The target is 50S ribosomal protein L17 from unclassified Candidatus Peregrinibacteria.

Target sequence: MRHGVKKVKLGSDRDHGRSMVKNISIDLIIHEKVKTIAGRAQAVMPLVEKLIGVAKRPNKTLAIKHISKALNHENASKKLIEVLAKRYEGKNSGYVRKTFLKYRKGDNAHLVLIELV

Starting nanobody (VHH), numbered sequentially along the chain: QVKLEESGGGLVQAGGSLRLSCAASERISDDYSTAWFRQAPGAEREFVAVIYQIAGFTYYADSVKGRFTISRDNAKVTVYLQMNNLKREDTAVYFCAVRSTYSPPDSEKNVKYWGQGTQVTVSS

Folding the sequences together gives this model.
């Protein structure tokens, strides 16, 4: 990969990638299941796991601030605080699982289902 | 014992709007959420919308999403359901319910207090 190709891709691809991971994370939080490609799931799963952990912290003011900065989505942040933190109160990790669905033929991507446990 | 009083029901033409109110006799603790359910004649009661007390999380049934808005007053004693673009399928008795936040958003489980219900009738 040549350096010039990376320069063309960096700003746009990086911003698009962060926005896509955030949007998929929001969808997972709100709907509790989402189909995506394995590469995106690898970024989404640890983010959502961390945010659920943050939502469980006793200082809800700081937790809300952290989650809001990460997601910039008011209702998803509220769901983490009011629903998911309580649901996973007794669980220390493993809030999200990934299931292989199929190998997508057009671009050879692995299609996966990620879902809240 | 908290008492819930629904109001704002009535007869309205399709496409019209109504605003339901659920007034609690005292402030509802932050450990509860307030939901609306509805029951059409001959049908099982179904979830409509819920609002939570701490951060104000809201959740809607798919059938009302985009048309109905749940909200609360600053004193947290009254919850509102703004119903826009009403359809004949929205005809039902609407019940206010105060329930524990440990249940799923759309669940009837752990309802502590039910209101008496208010009739909404949508004519063609």
């Amino acid at each position: 990969m040549r350096h010039g190709v990376k320069k063309v891709k960096l700003g746009s691809d990086r911003d698009h990638g962060r926005s896509m991971v955030k949007n998929i994370s929001i969808d997972l939080i709100i709907h509790e299941k989402v189909k995506t490609i394995a590469g995106r799931a690898q970024a989404v799963m640890p983010l959502v796991e961390k945010l659920i952990g943050v939502a469980k912290r006793p200082n809800k003011t700081l937790a809300i601030k952290h989650i809001s900065k990460a997601l910039n989505h008011e209702n998803a942040s509220k769901k983490l605080i009011e629903v998911l933190a309580k649901r996973y109160e007794g669980k220390n990790s493993g809030y999200v699982r990934k299931t292989f669905l199929k190998y997508r033929k057009g671009d050879n991507a692995h299609l996966v289902l990620i879902e809240l446990v | 014992q908290v008492k819930l009083e629904e109001s704002g029901g009535g007869l309205v033409q399709a496409g019209g709007s109504l605003r339901l109110s659920c007034a609690a006799s005292e402030r509802i603790s932050d450990d509860y959420s307030t939901a609306w359910f509805r029951q059409a004649p001959g049908a099982e009661r179904e979830f409509v919308a819920v609002i939570y007390q701490i951060a104000g999380f809201t959740y809607y049934a798919d059938s009302v999403k985009g048309r109905f808005t749940i909200s609360r007053d600053n004193a947290k004693v009254t919850v509102y359901l703004q119903m826009n673009n009403l359809k004949r399928e929205d005809t039902a008795v609407y019940f206010c319910a105060v329930r524990s936040t440990y249940s799923p958003p759309d669940s009837e489980k752990n309802v502590k207090y039910w209101g008496q219900g208010t009739q909404v009738t949508v004519s063609s």

All structures and binding changes described here are computed predictions, not measurements.

The first mutant changes binder Ala55 to Met, in CDR2. The starting design has no reliable placement on the target, so no contacts can be assigned to the alanine. The predicted consequence is that binding improves, and this mutant becomes the parent for further changes. Met55 lies against target Lys78, Ile81 and Glu82, with a backbone hydrogen bond to Glu82. Its long nonpolar side chain probably anchors the loop on a helical surface that alanine is too short to reach.

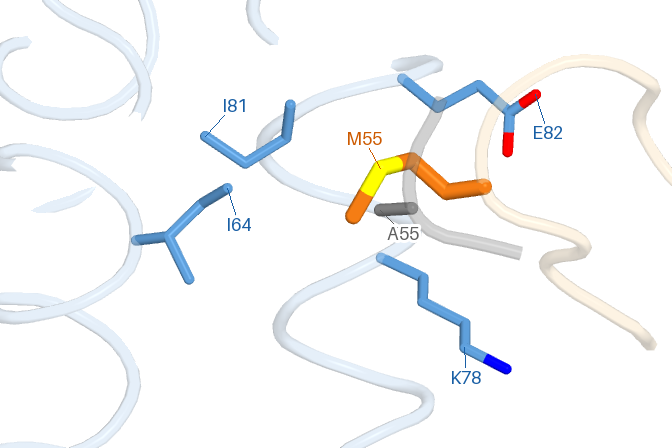
Ala55 to Met beside target Ile64, Lys78, Ile81 and Glu82, with the old side chain gray, the new one orange and target residues blue. In every panel, a dashed line is a polar contact in that particular model; some don't hold up in repeat predictions, and the text doesn't count them.

Binder Phe57 to Met replaces a CDR2 residue that rests on target Asn75, Lys78 and Lys79 and bonds to Glu82 through its backbone. Per the model, the mutation probably impairs recognition severely, and the parent stays. The mutant cannot be placed with confidence. A flexible chain may be a poor substitute for a flat ring lying along the hydrocarbon stems of the lysines.

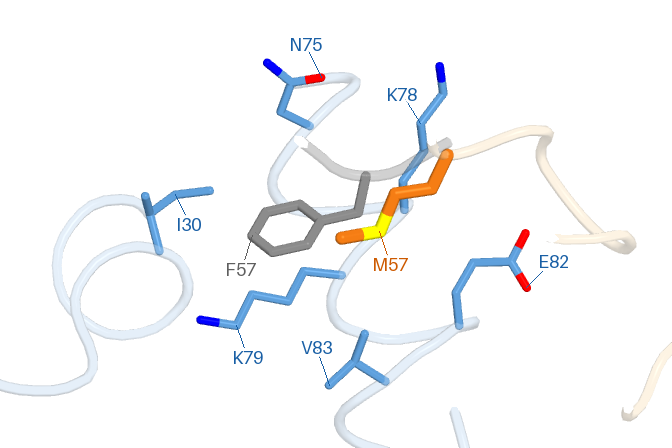
Phe57 to Met among target Asn75, Lys78, Lys79 and Glu82.

In CDR3, binder Ser103 to Arg lengthens a residue that only grazes target Arg87. Taken on its own, the mutation appears to favor binding in the model, and it is carried forward. Arg103 also makes only marginal contact with Arg87, and both are positively charged, so the contacts do not explain the gain.

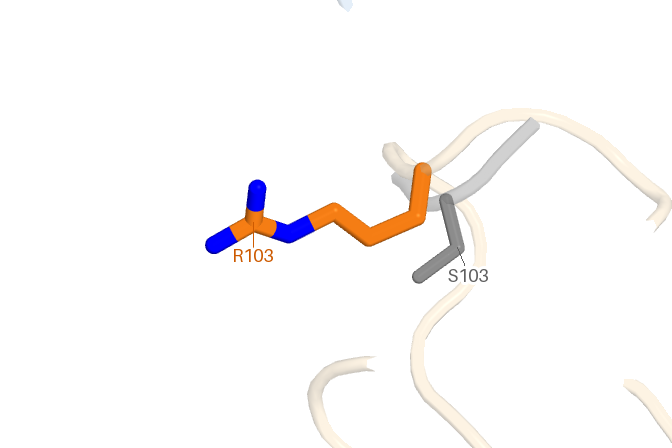
Ser103 to Arg, with no target residue near enough to be drawn.

Binder Ile54 to Val shortens a CDR2 residue that leans on target Glu82 and makes a backbone hydrogen bond to it. The computed result is better binding, and Val54 joins the parent. The hydrogen bond remains, the packing against Glu82 goes, and binder Pro104 now meets target Glu32. The backbone may be what matters at position 54, with the smaller side chain letting the loops settle differently.

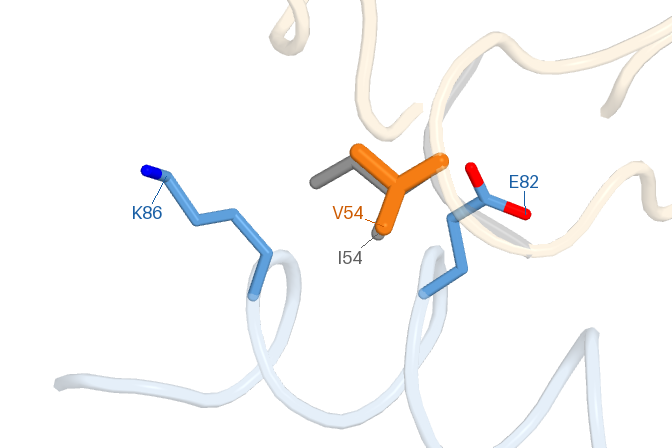
Ile54 to Val next to target Glu82 and Lys86.

Binder Tyr102 to Phe removes a hydroxyl in CDR3. The tyrosine lies against target Lys86 and Arg87, with a backbone hydrogen bond to Arg87. Per the model, this change probably impairs recognition, so the parent is unchanged. Phe102 keeps the bond and the Lys86 contact but no longer packs against Arg87, and binder Pro104 leaves target Glu32. In this version of the loop, the hydroxyl may help seat the ring.

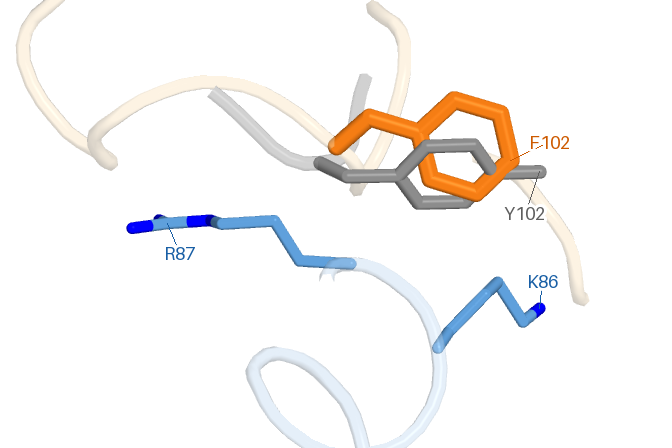
Tyr102 to Phe beside target Lys86 and Arg87.

Binder Phe57 to Tyr adds a hydroxyl in CDR2. In the current parent, Phe57 touches target Asn75, Lys78, Lys79 and Val83, and its backbone bonds to Glu82. By itself, the mutation appears to disfavor predicted binding strongly, and it is dropped. No dependable binding arrangement emerges. Since the ring is preserved, the likely difficulty is a snug site with no room or hydrogen-bond partner for the added oxygen.

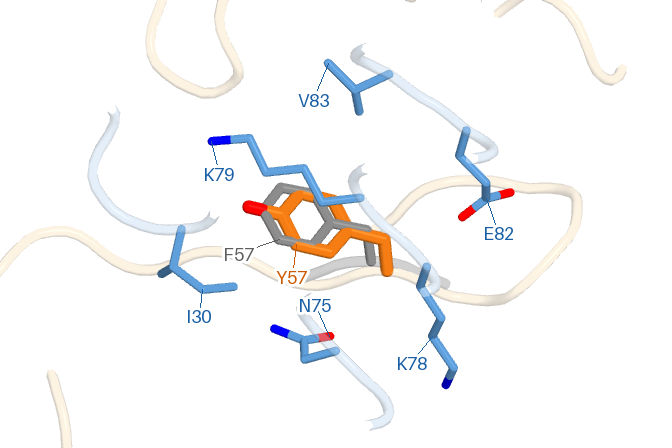
Phe57 to Tyr with target Ile30, Asn75, Lys78, Lys79 and Val83.

Further along CDR2, binder Tyr59 to Lys replaces a ring that sits against target Ile30 and His31 and hydrogen-bonds to the histidine. Here predicted binding worsens sharply, and the parent keeps Tyr59. Lys59 scarcely reaches either target residue, and binder Pro104 loses its contact with target Glu32. A thin, charged chain probably cannot cover this patch as the ring does.

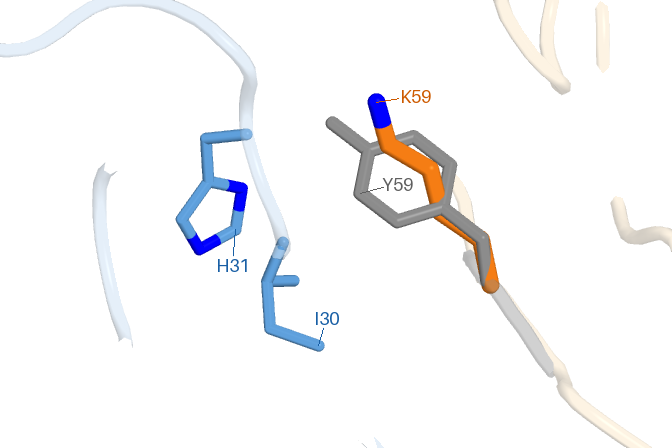
Tyr59 to Lys facing target Ile30 and His31.

Binder Tyr59 to Phe keeps the ring that meets target Ile30 and His31 and removes its hydroxyl. Per the model, this probably leaves recognition intact, and the parent is not replaced. Phe59 contacts both residues without the hydrogen bond to His31, while binder Val54 gains packing against target Glu82. Set beside the lysine mutant, this suggests that the fit of the ring matters more than the hydrogen bond.

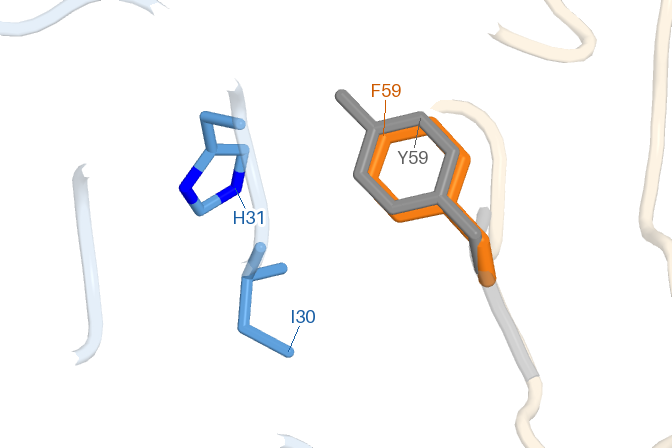
Tyr59 to Phe facing target Ile30 and His31.

Binder Phe57 to Lys puts a positive charge where the ring contacts target Asn75, Lys78, Lys79 and Val83. Taken alone, it appears to disfavor binding heavily in the model, and Phe57 stays. The nanobody's position becomes uncertain. Loss of the ring's fit is a likely cause, and repulsion from the two target lysines may add to it.

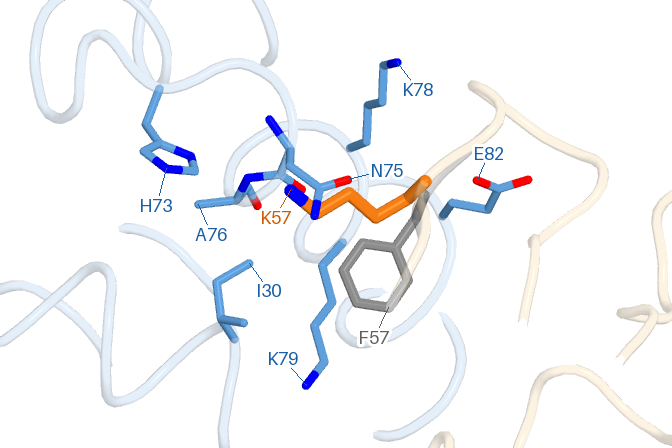
Phe57 to Lys, laid onto the parent's pose, near target Asn75, Lys78, Lys79 and Glu82.

A double mutant combines binder Phe57 to His with Tyr102 to Trp. Phe57 occupies the site formed by target Asn75, Lys78, Lys79 and Val83, while Tyr102 lies on target Lys86 and Arg87. The computed consequence of the pair is much worse binding, and neither is kept. There is no trustworthy structure from which to read contacts. A smaller, polar ring at 57 or a bulkier one at 102 could be responsible, and this mutant cannot separate them.

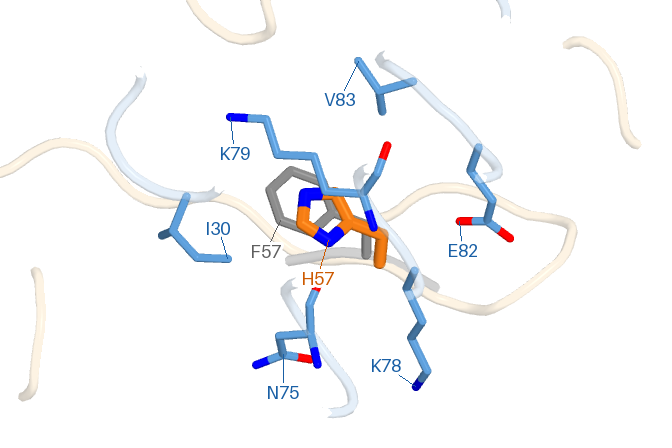
Phe57 to His, from the double mutant, among target Asn75, Lys78, Lys79 and Val83.

Another pair is binder Gln53 to Asn, in CDR2, with Tyr102 to Phe. Gln53 makes a backbone hydrogen bond to target Glu82, and Tyr102 contacts target Lys86 and Arg87. Per the model, the pair probably impairs recognition, and the parent stands. Asn53 only brushes Glu82, Phe102 keeps its backbone bond to Arg87 but loses the packing there, and binder Phe57 gains contact with target Ile30. Phe102 alone is already unfavorable, so the loss cannot be pinned on Asn53.

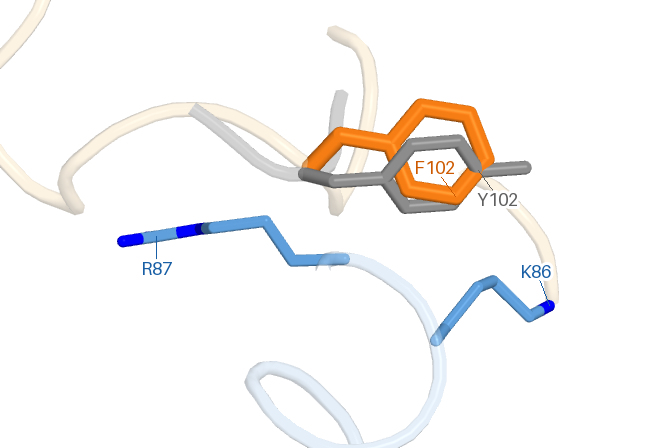
Tyr102 to Phe, from the double mutant, beside target Lys86 and Arg87.

Binder Tyr102 to Phe next comes with Pro105 to Asn, also in CDR3. Tyr102 rests on target Lys86 and Arg87, while Pro105 lightly touches target Glu32 and Lys79. Taken together, the mutations appear to favor binding in the model, and both enter the parent. Phe102 now contacts target Val83 as well as Lys86 and Arg87 and keeps its backbone bond. Binder Arg103 gains a hydrogen bond to the backbone of target Val117, and binder Pro104 trades target Glu32 for Val83.

Asn105 has no lasting target contact, yet it is all that distinguishes this mutant from Phe102 alone. Replacing the rigid proline may free the loop to seat its neighbors better. Whether Asn105 would help alongside Tyr102 is untested.

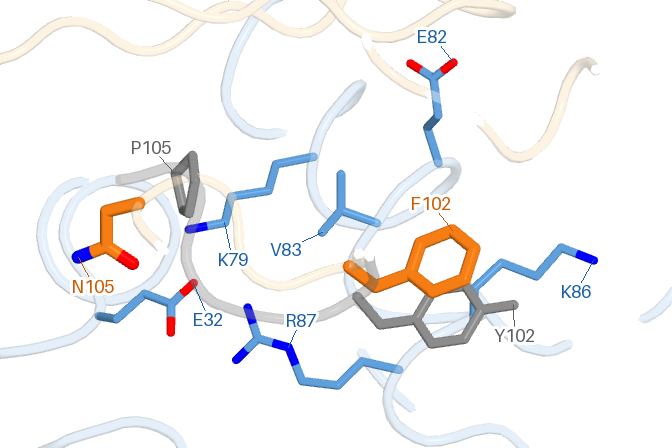
Tyr102 to Phe and Pro105 to Asn with target Glu32, Lys79, Val83, Lys86 and Arg87.

Binder Arg103 to Ser restores the starting residue. The arginine now lies against target Arg87, despite their like charges, and bonds to the backbone of target Val117. The reversion is predicted to weaken binding greatly, so Arg103 stays. Ser103 hardly reaches Arg87, binder Phe102 loses its bond to that residue, and both Phe102 and Pro104 leave target Val83. New hydrogen bonds from binder Asn105 to target Ile30 and Lys79, and packing of binder Val54 on target Glu82, do not compensate. Arginine's reach probably helps hold CDR3 in position.

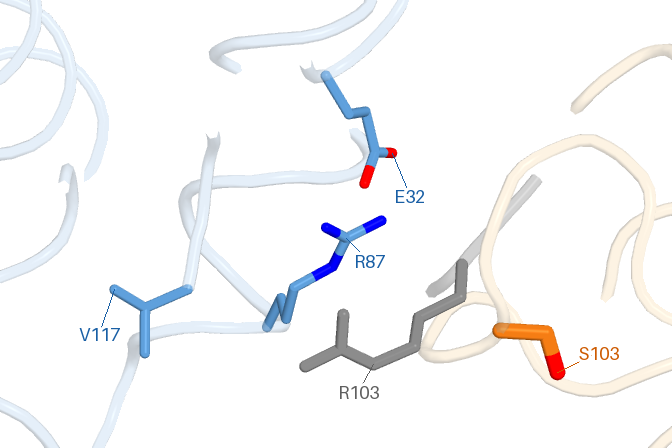
Arg103 to Ser near target Glu32, Arg87 and Val117.

Binder Thr58 to His alters a CDR2 residue whose backbone hydrogen-bonds to target Asn75. Per the model, recognition probably stays about the same, and the parent retains Thr58. His58 keeps that bond and adds packing and a side-chain hydrogen bond to Asn75. The added contacts bring no evident gain, which suggests that this position contributes mainly through its backbone.

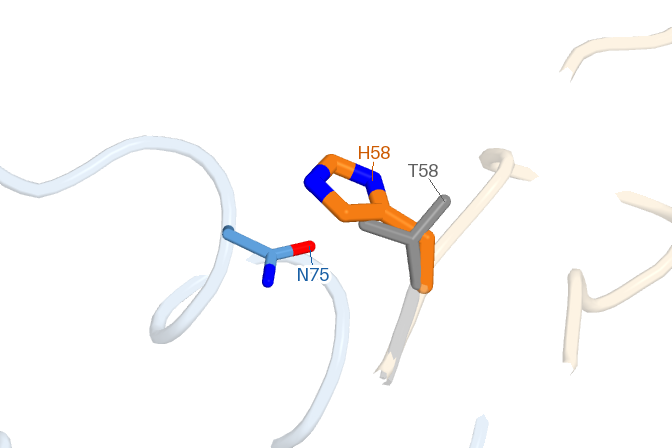
Thr58 to His beside target Asn75.

Binder Met55 to Asn replaces a residue that nestles against target Ile64, Lys78, Ile81 and Glu82, with backbone hydrogen bonds to Lys78 and Glu82. On its own, the mutation appears to disfavor computed binding strongly, and Met55 is retained. As with alanine in the starting design, no reliable complex is found. A short polar amide probably cannot supply methionine's hydrophobic contact with the two isoleucines.

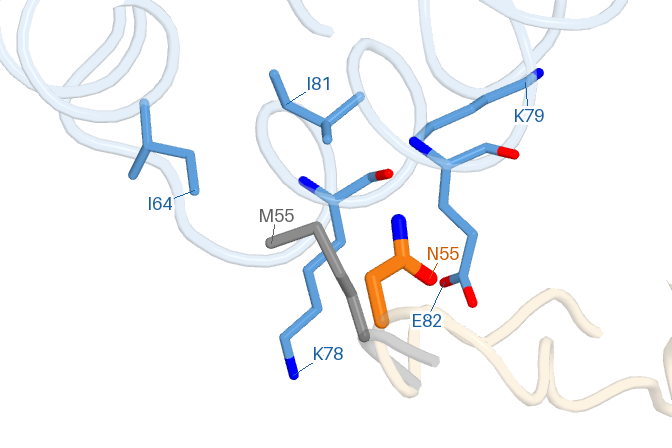
Met55 to Asn, laid onto the parent's pose, near target Ile64, Lys78, Ile81 and Glu82.

Binder Arg103 to Tyr puts an aromatic ring in place of the side chain that contacts target Arg87 and bonds to Val117. The predicted effect is a large loss of binding, and the parent is kept. Tyr103 makes no consistent target contact. Binder Phe102 loses its packing on target Val83 and its bond to Arg87, and binder Gln53 loses its bond to target Glu82. Bulk alone seems insufficient here, and arginine's flexible length and hydrogen-bonding tip are the likely assets.

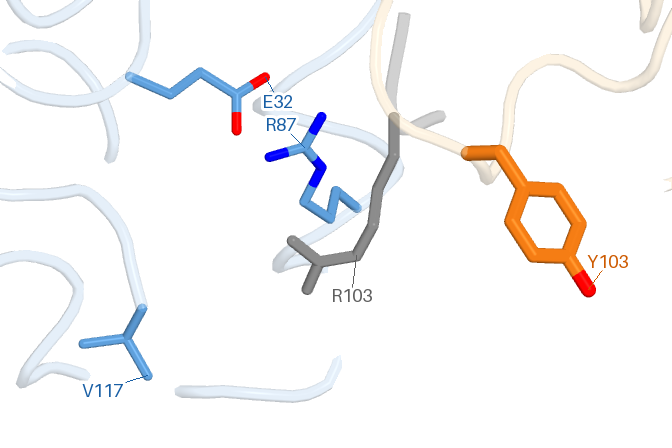
Arg103 to Tyr near target Glu32, Arg87 and Val117.

Binder Phe57 to Ile brings a branched aliphatic side chain to the ring's site on target Asn75, Lys78, Lys79 and Val83. Per the model, it probably impairs recognition severely, and it is not carried forward. The mutant has no well-defined position on the target. Isoleucine is also hydrophobic, so the site probably depends on phenylalanine's flat shape as well as its nonpolar character.

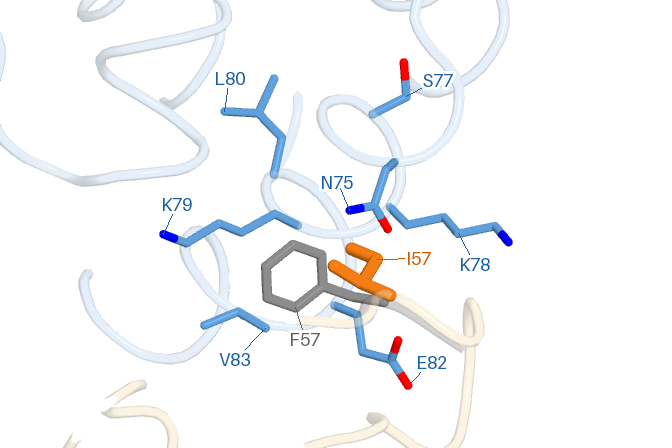
Phe57 to Ile, laid onto the parent's pose, near target Asn75, Lys78, Lys79 and Val83.

Binder Tyr59 to Trp enlarges the ring that lies against target Ile30 and His31. In isolation, the mutation appears to disfavor modelled binding greatly, and Tyr59 stays. Trp59 touches Ile30 but loses His31, and binder Pro104 comes away from target Val83. The fused ring may be too large to sit as tyrosine and phenylalanine do.

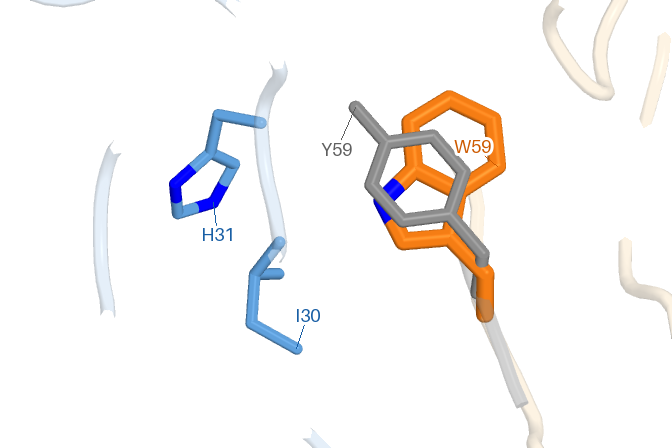
Tyr59 to Trp facing target Ile30 and His31.

The best design overall carries Ile54 to Val, Ala55 to Met, Tyr102 to Phe, Ser103 to Arg and Pro105 to Asn. It is predicted to bind far better than the starting nanobody, and its interface is modelled with confidence.

Final sequence: QVKLEESGGGLVQAGGSLRLSCAASERISDDYSTAWFRQAPGAEREFVAVIYQVMGFTYYADSVKGRFTISRDNAKVTVYLQMNNLKREDTAVYFCAVRSTFRPNDSEKNVKYWGQGTQVTVSS

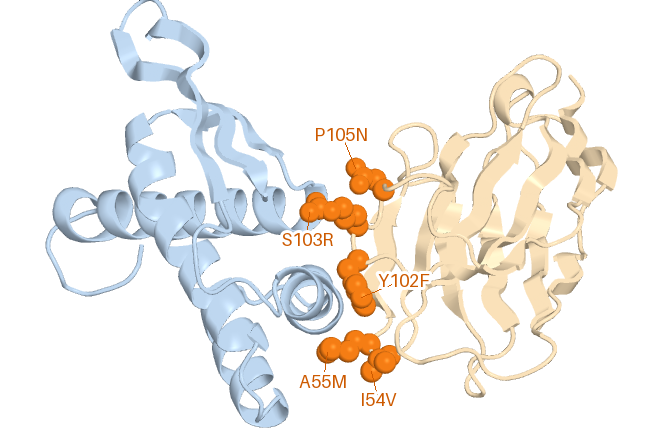
The whole final complex, with the target pale blue, the binder pale orange and side chains that differ from the start as orange spheres.

The predictions favor a binder that lays CDR2 along the helical target surface from Asn75 to Val83. The backbone of binder residues 53 to 57 hydrogen-bonds to target Glu82, and three CDR2 side chains stand out. Position 55 favors long, nonpolar methionine, which reaches target Ile64 and Ile81, over alanine or asparagine. Position 57 favors phenylalanine, with methionine, tyrosine, lysine and isoleucine each predicted to be far worse. Position 59 favors a single six-membered ring, tyrosine or phenylalanine, against target Ile30 and His31, and lysine and tryptophan are best avoided there. Valine is preferred to isoleucine at binder position 54, while 58 accepts threonine or histidine.

In CDR3, the predictions favor an aromatic ring at 102 against target Val83, Lys86 and Arg87, and arginine rather than serine or tyrosine at 103, reaching the backbone of target Val117. Binder Phe102 is favored in company with Asn105 and disfavored while Pro105 remains, so those two changes belong together. Binder Pro104 against target Lys79 and Val83, binder Tyr52 against target Glu82 and Val83, and a salt bridge from binder Asp31 in CDR1 to target Lys86 complete the modelled interface, though no mutant tests them.